How does a protein get a grip on the edge of a β-sheet? The site we will look at, on the D-aminoacyl-tRNA deacylase of Chromohalobacter salexigens, posed that problem. Its strand offered backbone groups for hydrogen bonding and a run of hydrophobic side chains followed by a glutamate, while a neighboring helix carried positive charges.

The target sequence was: MRAVIQRVRHAGVDVDARTTGAIEQGLMVLVGVAPDDTQTRADKMLHKLLGLRVFSDEAGKMNLNVQQVEGGLLLVPQFTLMANTTKGLRPGFDGAAPPAHGEALFDYLVAQARHAWPYVATGEFGADMQVSLLNDGPVTFIVET

The starting design, an 86-residue minibinder, was: GIFRYASAAGIIDFRYVVENVNGFRDLDVEASLDGLVFIKMYDLAEVDDPSLDEDEVVRLLAADAAERFEAARGLELTFLERSDDQ

A model of the two together, with the target as the first chain:
């Protein structure tokens, strides 16, 4: 499972001018599912997302996680994270899960996140999404399980 | 611990830690460049080779993490040294 994680002042997802999810301070997370991904890999991803110390403490050091700042998680499905461009400029998507497996693992991740944390918002799997954000930093992480 | 590489962008340190997470023994490998942080998580139990001790497994997986970073950033990495995280 691959995630691109951005520390944000705010973020949101629109589909046809309808907001599907939004957060203020927190993490905007683009999620790609690999064909061999499991619920265990999703659980490890969630552990990392909740535990990453990327928010500033009173001394201005990145020592606080998203839970300590009462921040949101915006989880957005993004199969293009699994793109392979090493063989040319046309991306290959063999590293992405089939849609049914991708949706199942994304929905599992969301369900586990909502069980662990009250401030979870989502995009819409398979939709044409407009993602807006203000990256606070910038601070960007790539996490792979 | 640390695996240090040279690149055209300067010195890049791959920091690693082995931890127990929910009954799993994981290796986390982290590097950063220009405010972008890369983290690769490995399950040490997925490397099932009885000829390798854990230190050799860590070395092989840290090298894989460096290859992934090299591909993602379009950099050529040259190994310099390994050190303890003290």
């Amino acid at each position: 499972m691959r995630a691109v994680i951005q520390r944000v002042r705010h973020a949101g997802v629109d589909v046809d001018a309808r907001t599907t999810g939004a957060i203020e301070q927190g993490l905007m997370v683009l999620v790609g599912v690999a064909p061999d991904d499991t619920q265990t890999r999703a659980d490890k991803m969630l552990h990392k997302l909740l535990g990453l110390r990327v928010f500033s403490d009173e001394a201005g050091k990145m020592n606080l996680n998203v839970q300590q700042v009462e921040g949101g998680l915006l989880l957005v499905p993004q199969f293009t994270l699994m793109a392979n461009t090493t063989k040319g400029l046309r991306p290959g998507f063999d590293g992405a899960a089939p849609p049914a497996h991708g949706e199942a693992l994304f929905d599992y991740l969301v369900a586990q996140a909502r069980h662990a944390w009250p401030y979870v918002a989502t995009g819409e799997f398979g939709a044409d999404m407009q993602v807006s954000l203000l990256n606070d930093g910038p601070v960007t992480f790539i996490v792979e399980t | 611990g640390i695996f240090r590489y040279a690149s055209a962008a300067g010195i890049i340190d791959f920091r690693y830690v082995v931890e127990n997470v929910n009954g799993f023994r994981d290796l986390d490998v982290e590097a950063s460049l220009d405010g972008l942080v890369f983290i690769k998580m490995y399950d040490l139990a997925e490397v099932d080779d009885p000829s390798l001790d854990e230190d050799e497994v860590v070395r092989l997986l840290a090298a894989d993490a460096a290859e992934r970073f090299e591909a993602a950033r379009g950099l050529e990495l040259t190994f310099l040294e390994r050190s303890d995280d003290q």

Every structure and binding effect here was inferred by computation, and none was observed experimentally.

In the starting model, the binder's fourth strand paired with the target's strand through the backbones of binder Val37, Ile39 and Met41, and its third strand faced the target's helix. Each round made replacements in the best binder so far, which I will call the working design.

## Round 1: Positions 24, 37, 39 and 40

We begin with Phe24Tyr, Val37Ala, Ile39Val and Lys40Asn together. Binder Phe24 had touched target Thr40 and Lys44, while the other three lay along the target strand from Thr140 to Thr145.

On this prediction, the set would make binding far weaker. No reliable pose emerged. Smaller side chains may have left target Phe141 poorly covered, but I cannot single out one replacement.

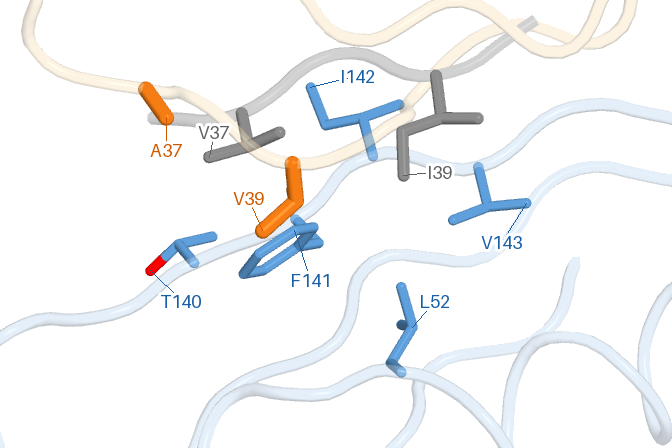
Ile39Val and Val37Ala overlaid on the earlier pose near target Phe141 and Val143, with old side chains gray, new ones orange and target residues blue. Throughout, dashed lines are the polar contacts of just the one model drawn; a bond that most other predictions lack is treated as absent in the text.

## Round 2: Met41Ile

Met41Ile changed a residue that rested against target Lys44, Lys48 and Thr145 and paired its backbone with target Glu144.

As a result, predicted affinity fell steeply. The binder could not be placed with confidence. Perhaps, with these neighbors, the strand could not afford to lose methionine's reach and flexibility.

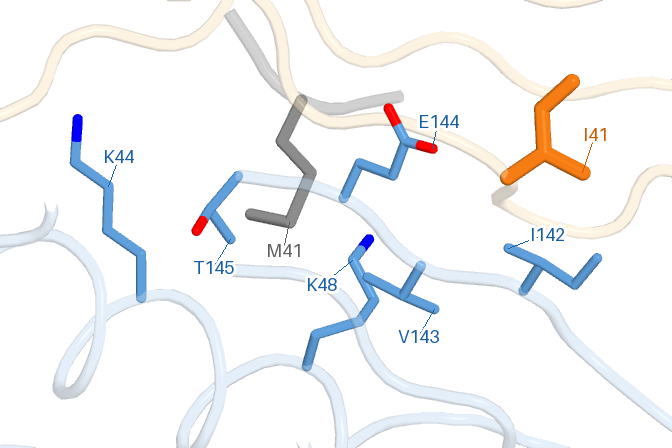
Met41Ile overlaid on the earlier pose near target Lys44, Lys48 and Thr145.

## Round 3: Phe24Arg

Phe24Arg removed the ring that lay against target Thr40 and Lys44.

The computed affinity it conferred trailed the working design's by a wide margin. The new contacts were uncertain, though a positive charge beside a lysine would plausibly be unwelcome.

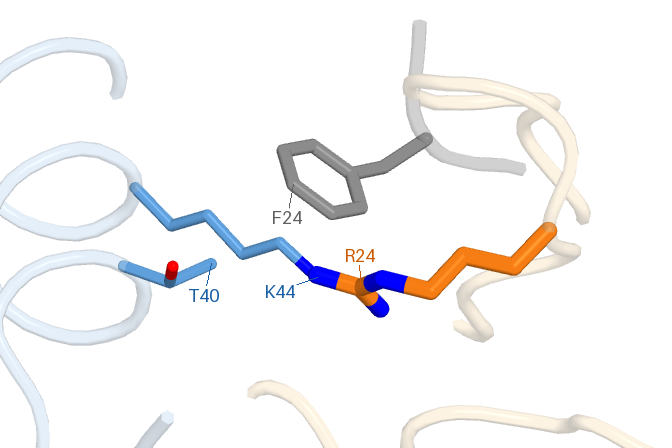
Phe24Arg overlaid on the earlier pose beside target Thr40 and Lys44.

## Round 4: Gly35Val

Gly35Val added a side chain in the loop before the binder's pairing strand, where glycine had only grazed target Val139 and Thr140.

Basically, it pushed predicted binding downward. Without a dependable pose, I can only suggest that the loop needed glycine's backbone freedom.

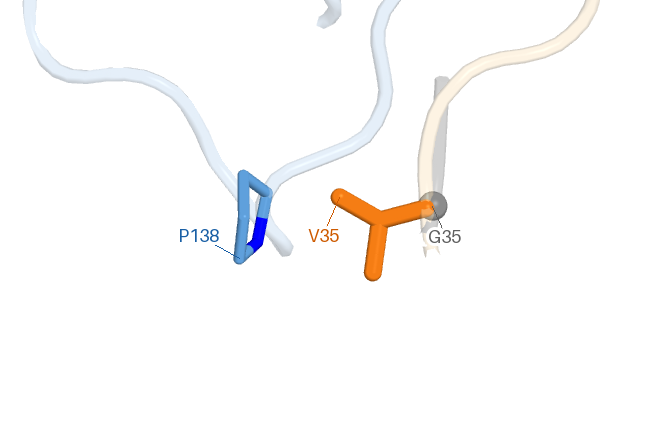
Gly35Val near target Pro138.

## Round 5: Positions 36, 37, 40 and 43

Next came Leu36Met, Val37Glu, Lys40Met and Asp43Pro. Binder Leu36 and Val37 had contacted target residues Thr140 to Ile142, Lys40 had met target Glu144 and Thr145, and Asp43 had formed a salt bridge with target Lys44.

Built from the working design, this variant was predicted to be much the weaker binder. Its position on the target was unresolved. Proline disrupts strands and glutamate suits a hydrophobic neighbor poorly, so either could have contributed.

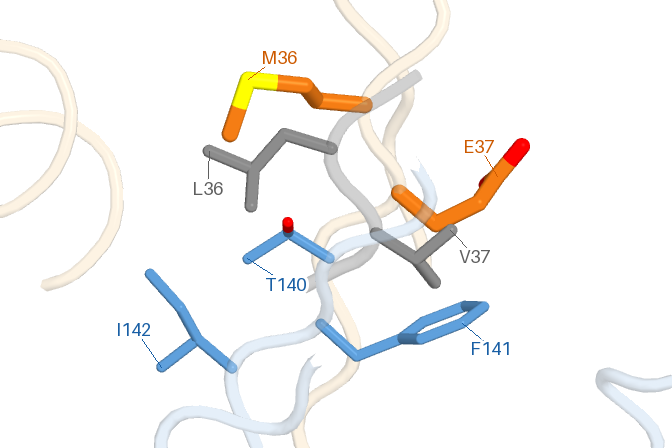
Val37Glu and Leu36Met with target Thr140, Phe141 and Ile142.

## Round 6: Phe24Ser

Phe24Ser put a small polar side chain where the ring had met target Thr40 and Lys44.

On this prediction, serine would weaken binding greatly. There was no trustworthy pose to inspect. The starting interface may have been too marginal to give up the ring's packing.

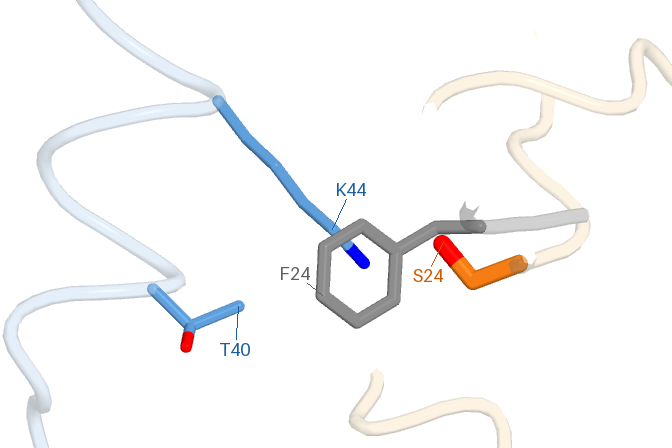
Phe24Ser overlaid on the earlier pose beside target Thr40 and Lys44.

## Round 7: Ile39Lys

Ile39Lys altered the middle of the pairing strand. Isoleucine had nestled against target Phe141 and Val143, with backbone hydrogen bonds to target Ile142 and Glu144.

With this replacement, modelled affinity decreased sharply. No convincing complex formed, probably because a charge is costly to bury among hydrophobic groups. The starting sequence was still the working design.

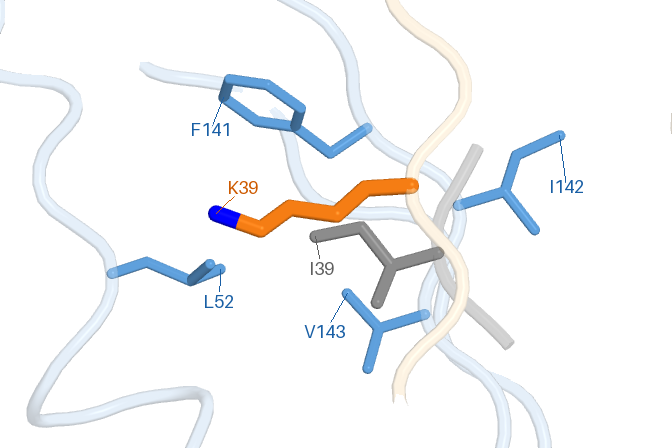
Ile39Lys with target Leu52, Phe141 and Val143.

## Round 8: Lys40Tyr

Lys40Tyr replaced a lysine that lay along target Glu144 and hydrogen-bonded to the backbone of target Thr145.

The predicted affinity conferred by tyrosine exceeded that of the working design, and it was carried forward. The ring kept the Glu144 contact without the hydrogen bond. Binder Met41 now reached target Val143 and binder Arg68 settled against Glu144, although binder Leu36 left target Ile142. Tyrosine favors strands and has a broad face, which may have steadied the pairing.

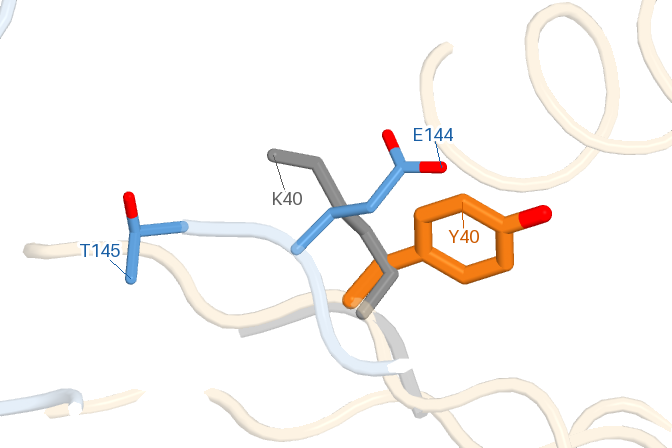
Lys40Tyr with target Glu144 and Thr145.

## Round 9: Phe38Ile

Phe38Ile exchanged the ring covering target Ile142 for a smaller, branched side chain.

In short, it drove computed binding down. Isoleucine still touched Ile142, and binder Leu36 regained its contact there, but binder Arg68 lost its packing against target Glu144. An aromatic face probably covered Ile142 better.

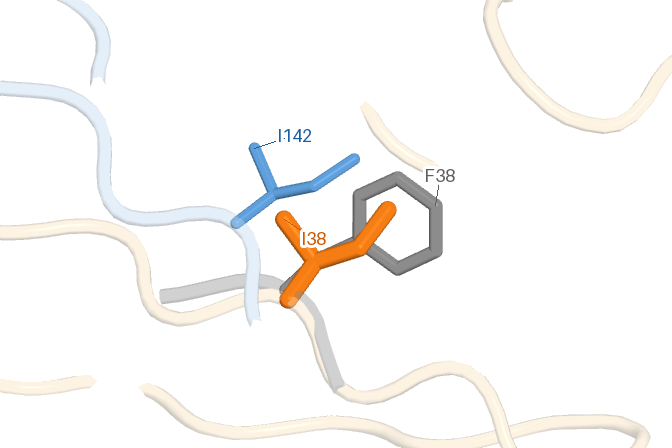
Phe38Ile with target Ile142.

## Round 10: Met41Ile beside Tyr40

Met41Ile now returned, with the methionine touching target Lys44, Lys48, Val143 and Thr145.

Made from the working design, this variant was the stronger predicted binder, and it took over. Isoleucine gave up Lys44 but kept the other contacts and the backbone bond to target Glu144. Binder Ile39 gained target Lys48, while binder Arg68 stopped packing against Glu144.

Notice that only Lys40Tyr separated this variant from the one in round 2. Perhaps a branched, strand-favoring residue paid off once its neighbor had steadied the strand.

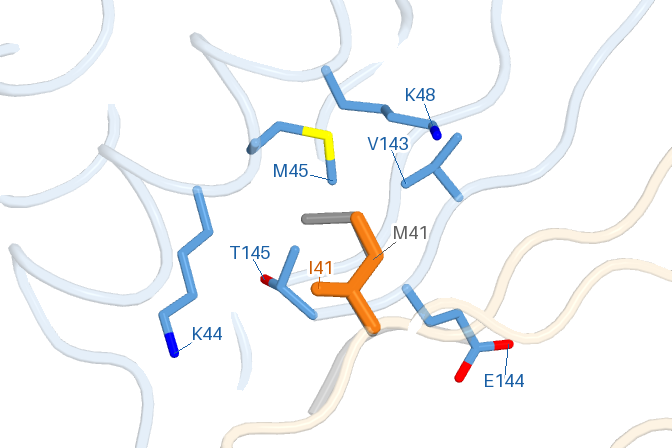
Met41Ile with target Lys44, Lys48, Val143 and Thr145.

## Round 11: Asp26Glu

Asp26Glu lengthened an acid that both leaned on target Lys44 and formed a salt bridge with it.

By this calculation, the replacement would make binding weaker. The salt bridge survived but the close packing went, suggesting that the shorter acid fitted the spacing better.

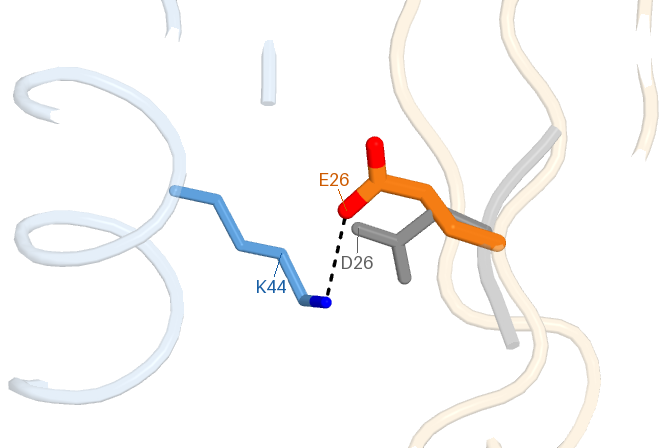
Asp26Glu with target Lys44.

## Round 12: Phe38Tyr

Phe38Tyr added a hydroxyl to the ring over target Ile142.

As a result, expected affinity increased, and tyrosine joined the working design. The ring still covered Ile142. That fitted a preference for aromatics here, but no new contact explained the gain.

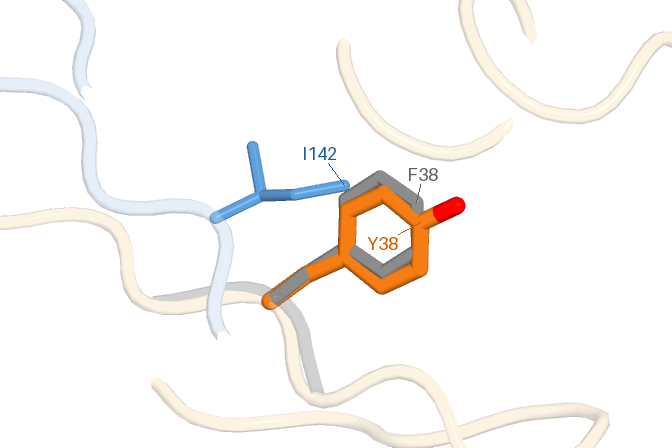
Phe38Tyr with target Ile142.

## Round 13: Tyr40Met

Tyr40Met swapped the ring resting on target Glu144 for a flexible chain.

The modelled affinity it conferred fell far short of the working design's. Methionine scarcely reached Glu144. Binder Leu36 regained target Ile142 and binder Asp43 bridged to target Lys44, but these apparently could not make up for the ring.

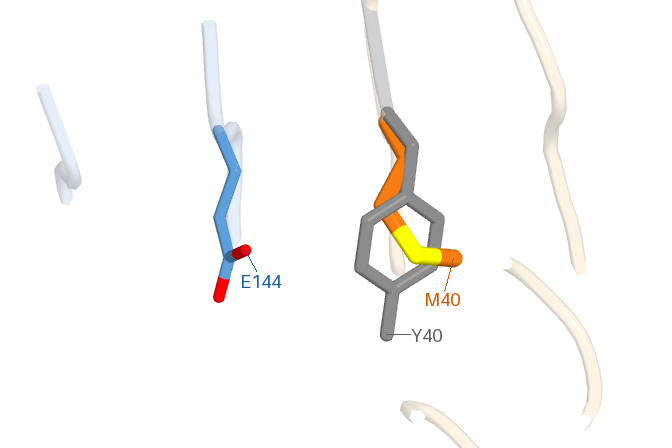
Tyr40Met with target Glu144.

## Round 14: Leu36Ile

Leu36Ile moved the branch point of a side chain touching target Thr140.

Basically, it pushed predicted binding almost nowhere, so leucine stayed. Isoleucine touched target Ile142 instead, in what looked like an even trade.

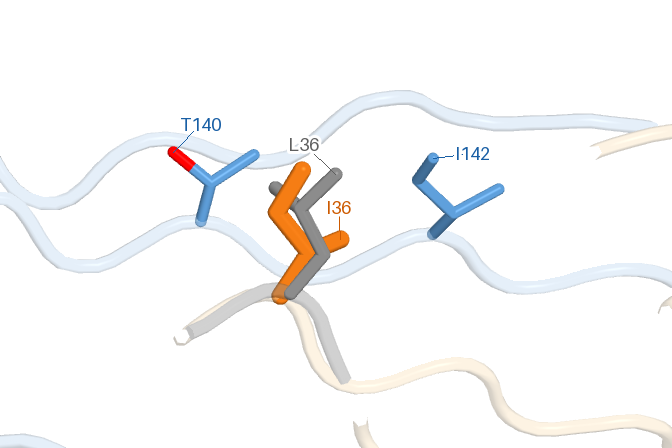
Leu36Ile with target Thr140 and Ile142.

## Round 15: Phe24Ser revisited

Phe24Ser came up again, at a point when the ring touched only target Thr40.

Built from the working design, the variant was predicted to be neither appreciably stronger nor weaker, and it was not kept. Serine hydrogen-bonded to target Lys44, which also gained packing from binder Ile41 and a salt bridge from binder Asp43. Compared with round 6, the improved pairing strand may have made the ring dispensable.

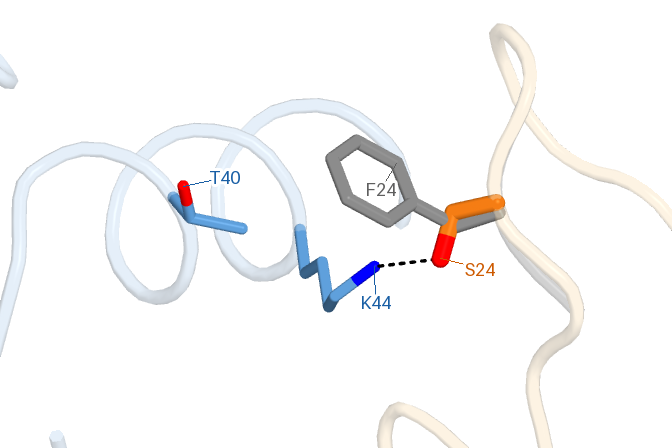
Phe24Ser with target Thr40 and Lys44.

## Round 16: Asp28Glu

Asp28Glu extended the acid that formed a salt bridge with target Lys48.

On this prediction, binding would be essentially no different, and aspartate remained. Glutamate kept the bridge, so here charge seemed to matter more than length.

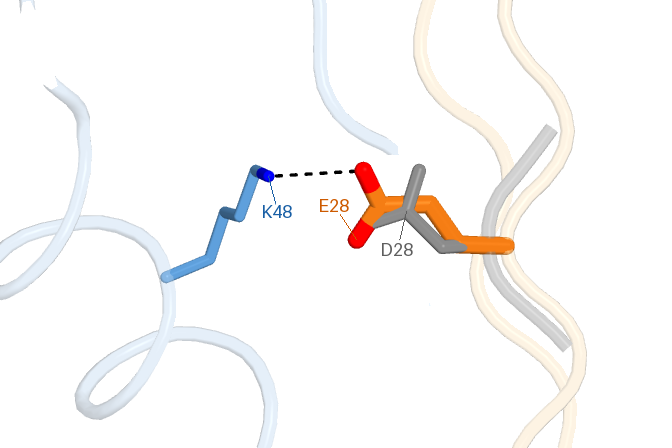
Asp28Glu with target Lys48.

## Round 17: Ile39Val

Ile39Val trimmed the side chain lying against target Lys48, Phe141 and Val143.

After this replacement, computed affinity roughly held, and the working design was unchanged. Valine preserved those contacts and the backbone pairing. Either branched hydrophobic residue apparently sufficed in this setting.

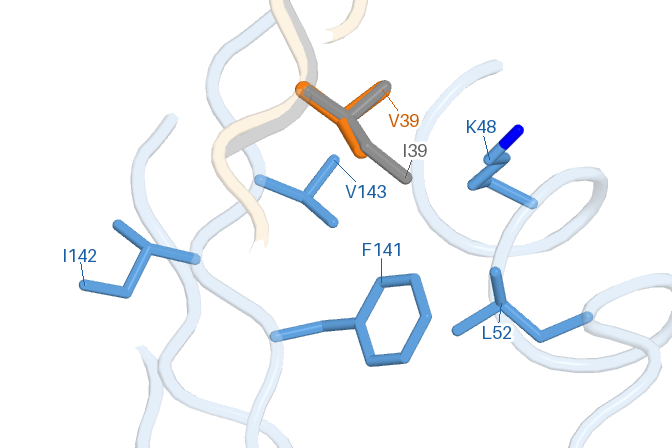
Ile39Val with target Lys48, Phe141 and Val143.

## Round 18: Positions 21, 37, 41 and 68

This round combined Val21Asn, Val37Ile, Ile41Glu and Arg68Lys. Binder Val21 had touched target His47, Val37 had lain on target Phe141, Ile41 had met target Lys48, Val143 and Thr145, and Arg68 had bridged to target Glu144.

Put simply, the set pushed predicted binding far downward. Binder Asn21 and Lys68 hardly reached their partners, and Ile37 lost the backbone bond to target Thr140. Binder Glu41 let go of Lys48 and Val143, and binder Ile39 also lost Lys48, though binder Asp43 gained a bridge to target Lys44. Lost hydrophobic packing was a plausible cause, but the replacements were not separated.

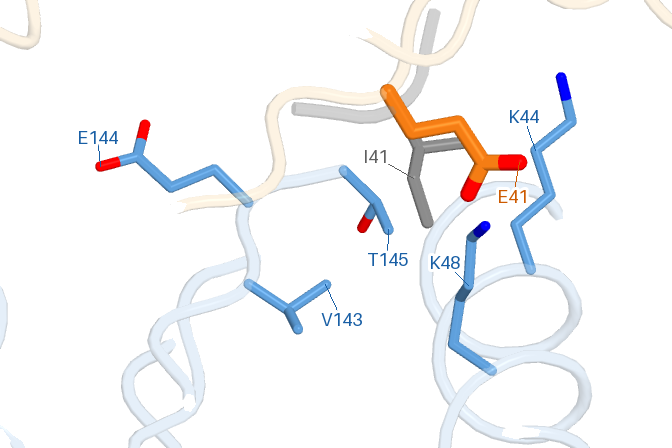
Ile41Glu with target Lys44, Lys48, Val143 and Thr145.

## Round 19: Positions 24, 36, 41 and 68

Here the replacements were Phe24Ser, Leu36Ile, Ile41Val and Arg68Lys. Binder Phe24 had touched target Thr40, and Leu36 target Thr140. Binder Ile41 had rested on target Lys48, Val143 and Thr145, and Arg68 had paired its charge with target Glu144.

Built from the working design, this variant was modelled as the stronger binder, and all four were kept. Binder Ser24 hydrogen-bonded to target Lys44, and Ile36 spanned target Thr140 and Ile142. Binder Val41 traded Val143 for Lys44, while Lys68 only brushed Glu144. The first two replacements had each been about neutral alone, so the gain may have come from the others or from the combination.

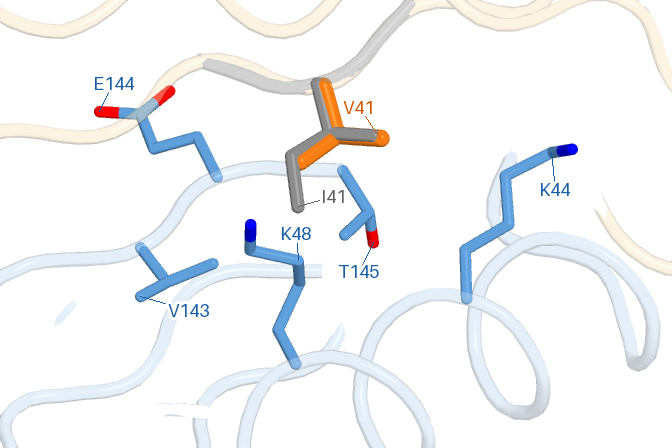
Ile41Val with target Lys44, Lys48, Val143 and Thr145.

## What the target wanted

That variant was the best overall, with a confidently modelled interface and predicted binding far stronger than at the start. It carried Phe24Ser, Leu36Ile, Phe38Tyr, Lys40Tyr, Met41Val and Arg68Lys.

Its sequence was: GIFRYASAAGIIDFRYVVENVNGSRDLDVEASLDGIVYIYVYDLAEVDDPSLDEDEVVRLLAADAAEKFEAARGLELTFLERSDDQ

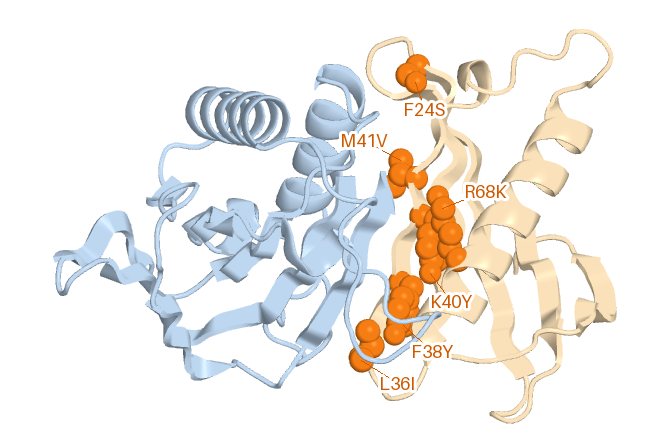
The final complex, with the target pale blue, the binder pale orange and the side chains that differ from the start as orange spheres.

So what should you take away? The predictions favored a binder strand whose backbone paired with target Thr140, Ile142 and Glu144 through positions 37, 39 and 41, all carrying hydrophobic side chains. That meant valine at 37 against target Phe141, isoleucine or valine at 39 against target Phe141 and Val143, and a branched residue at 41 once Tyr40 was present. On the strand's other face they favored tyrosines, at 38 over target Ile142 and at 40 over target Glu144, with leucine or isoleucine at 36.

Toward the target's helix, the favored design kept binder Val21 against target His47 and acids opposite the positive charges: a short aspartate at 26 for target Lys44, an acid of either length at 28 for target Lys48, and glutamate at 46 for target Arg41. Binder position 24 accepted serine only after the pairing strand had improved.

The predictions argued against lysine at binder position 39, arginine at 24, valine in place of the loop's Gly35, and removing the ring at 38 or 40. Acids at 37 or 41 and proline at 43 were also suspect, though they appeared only in combinations. Above all, the predictions favored a well-packed pairing strand, with each replacement judged alongside its neighbors.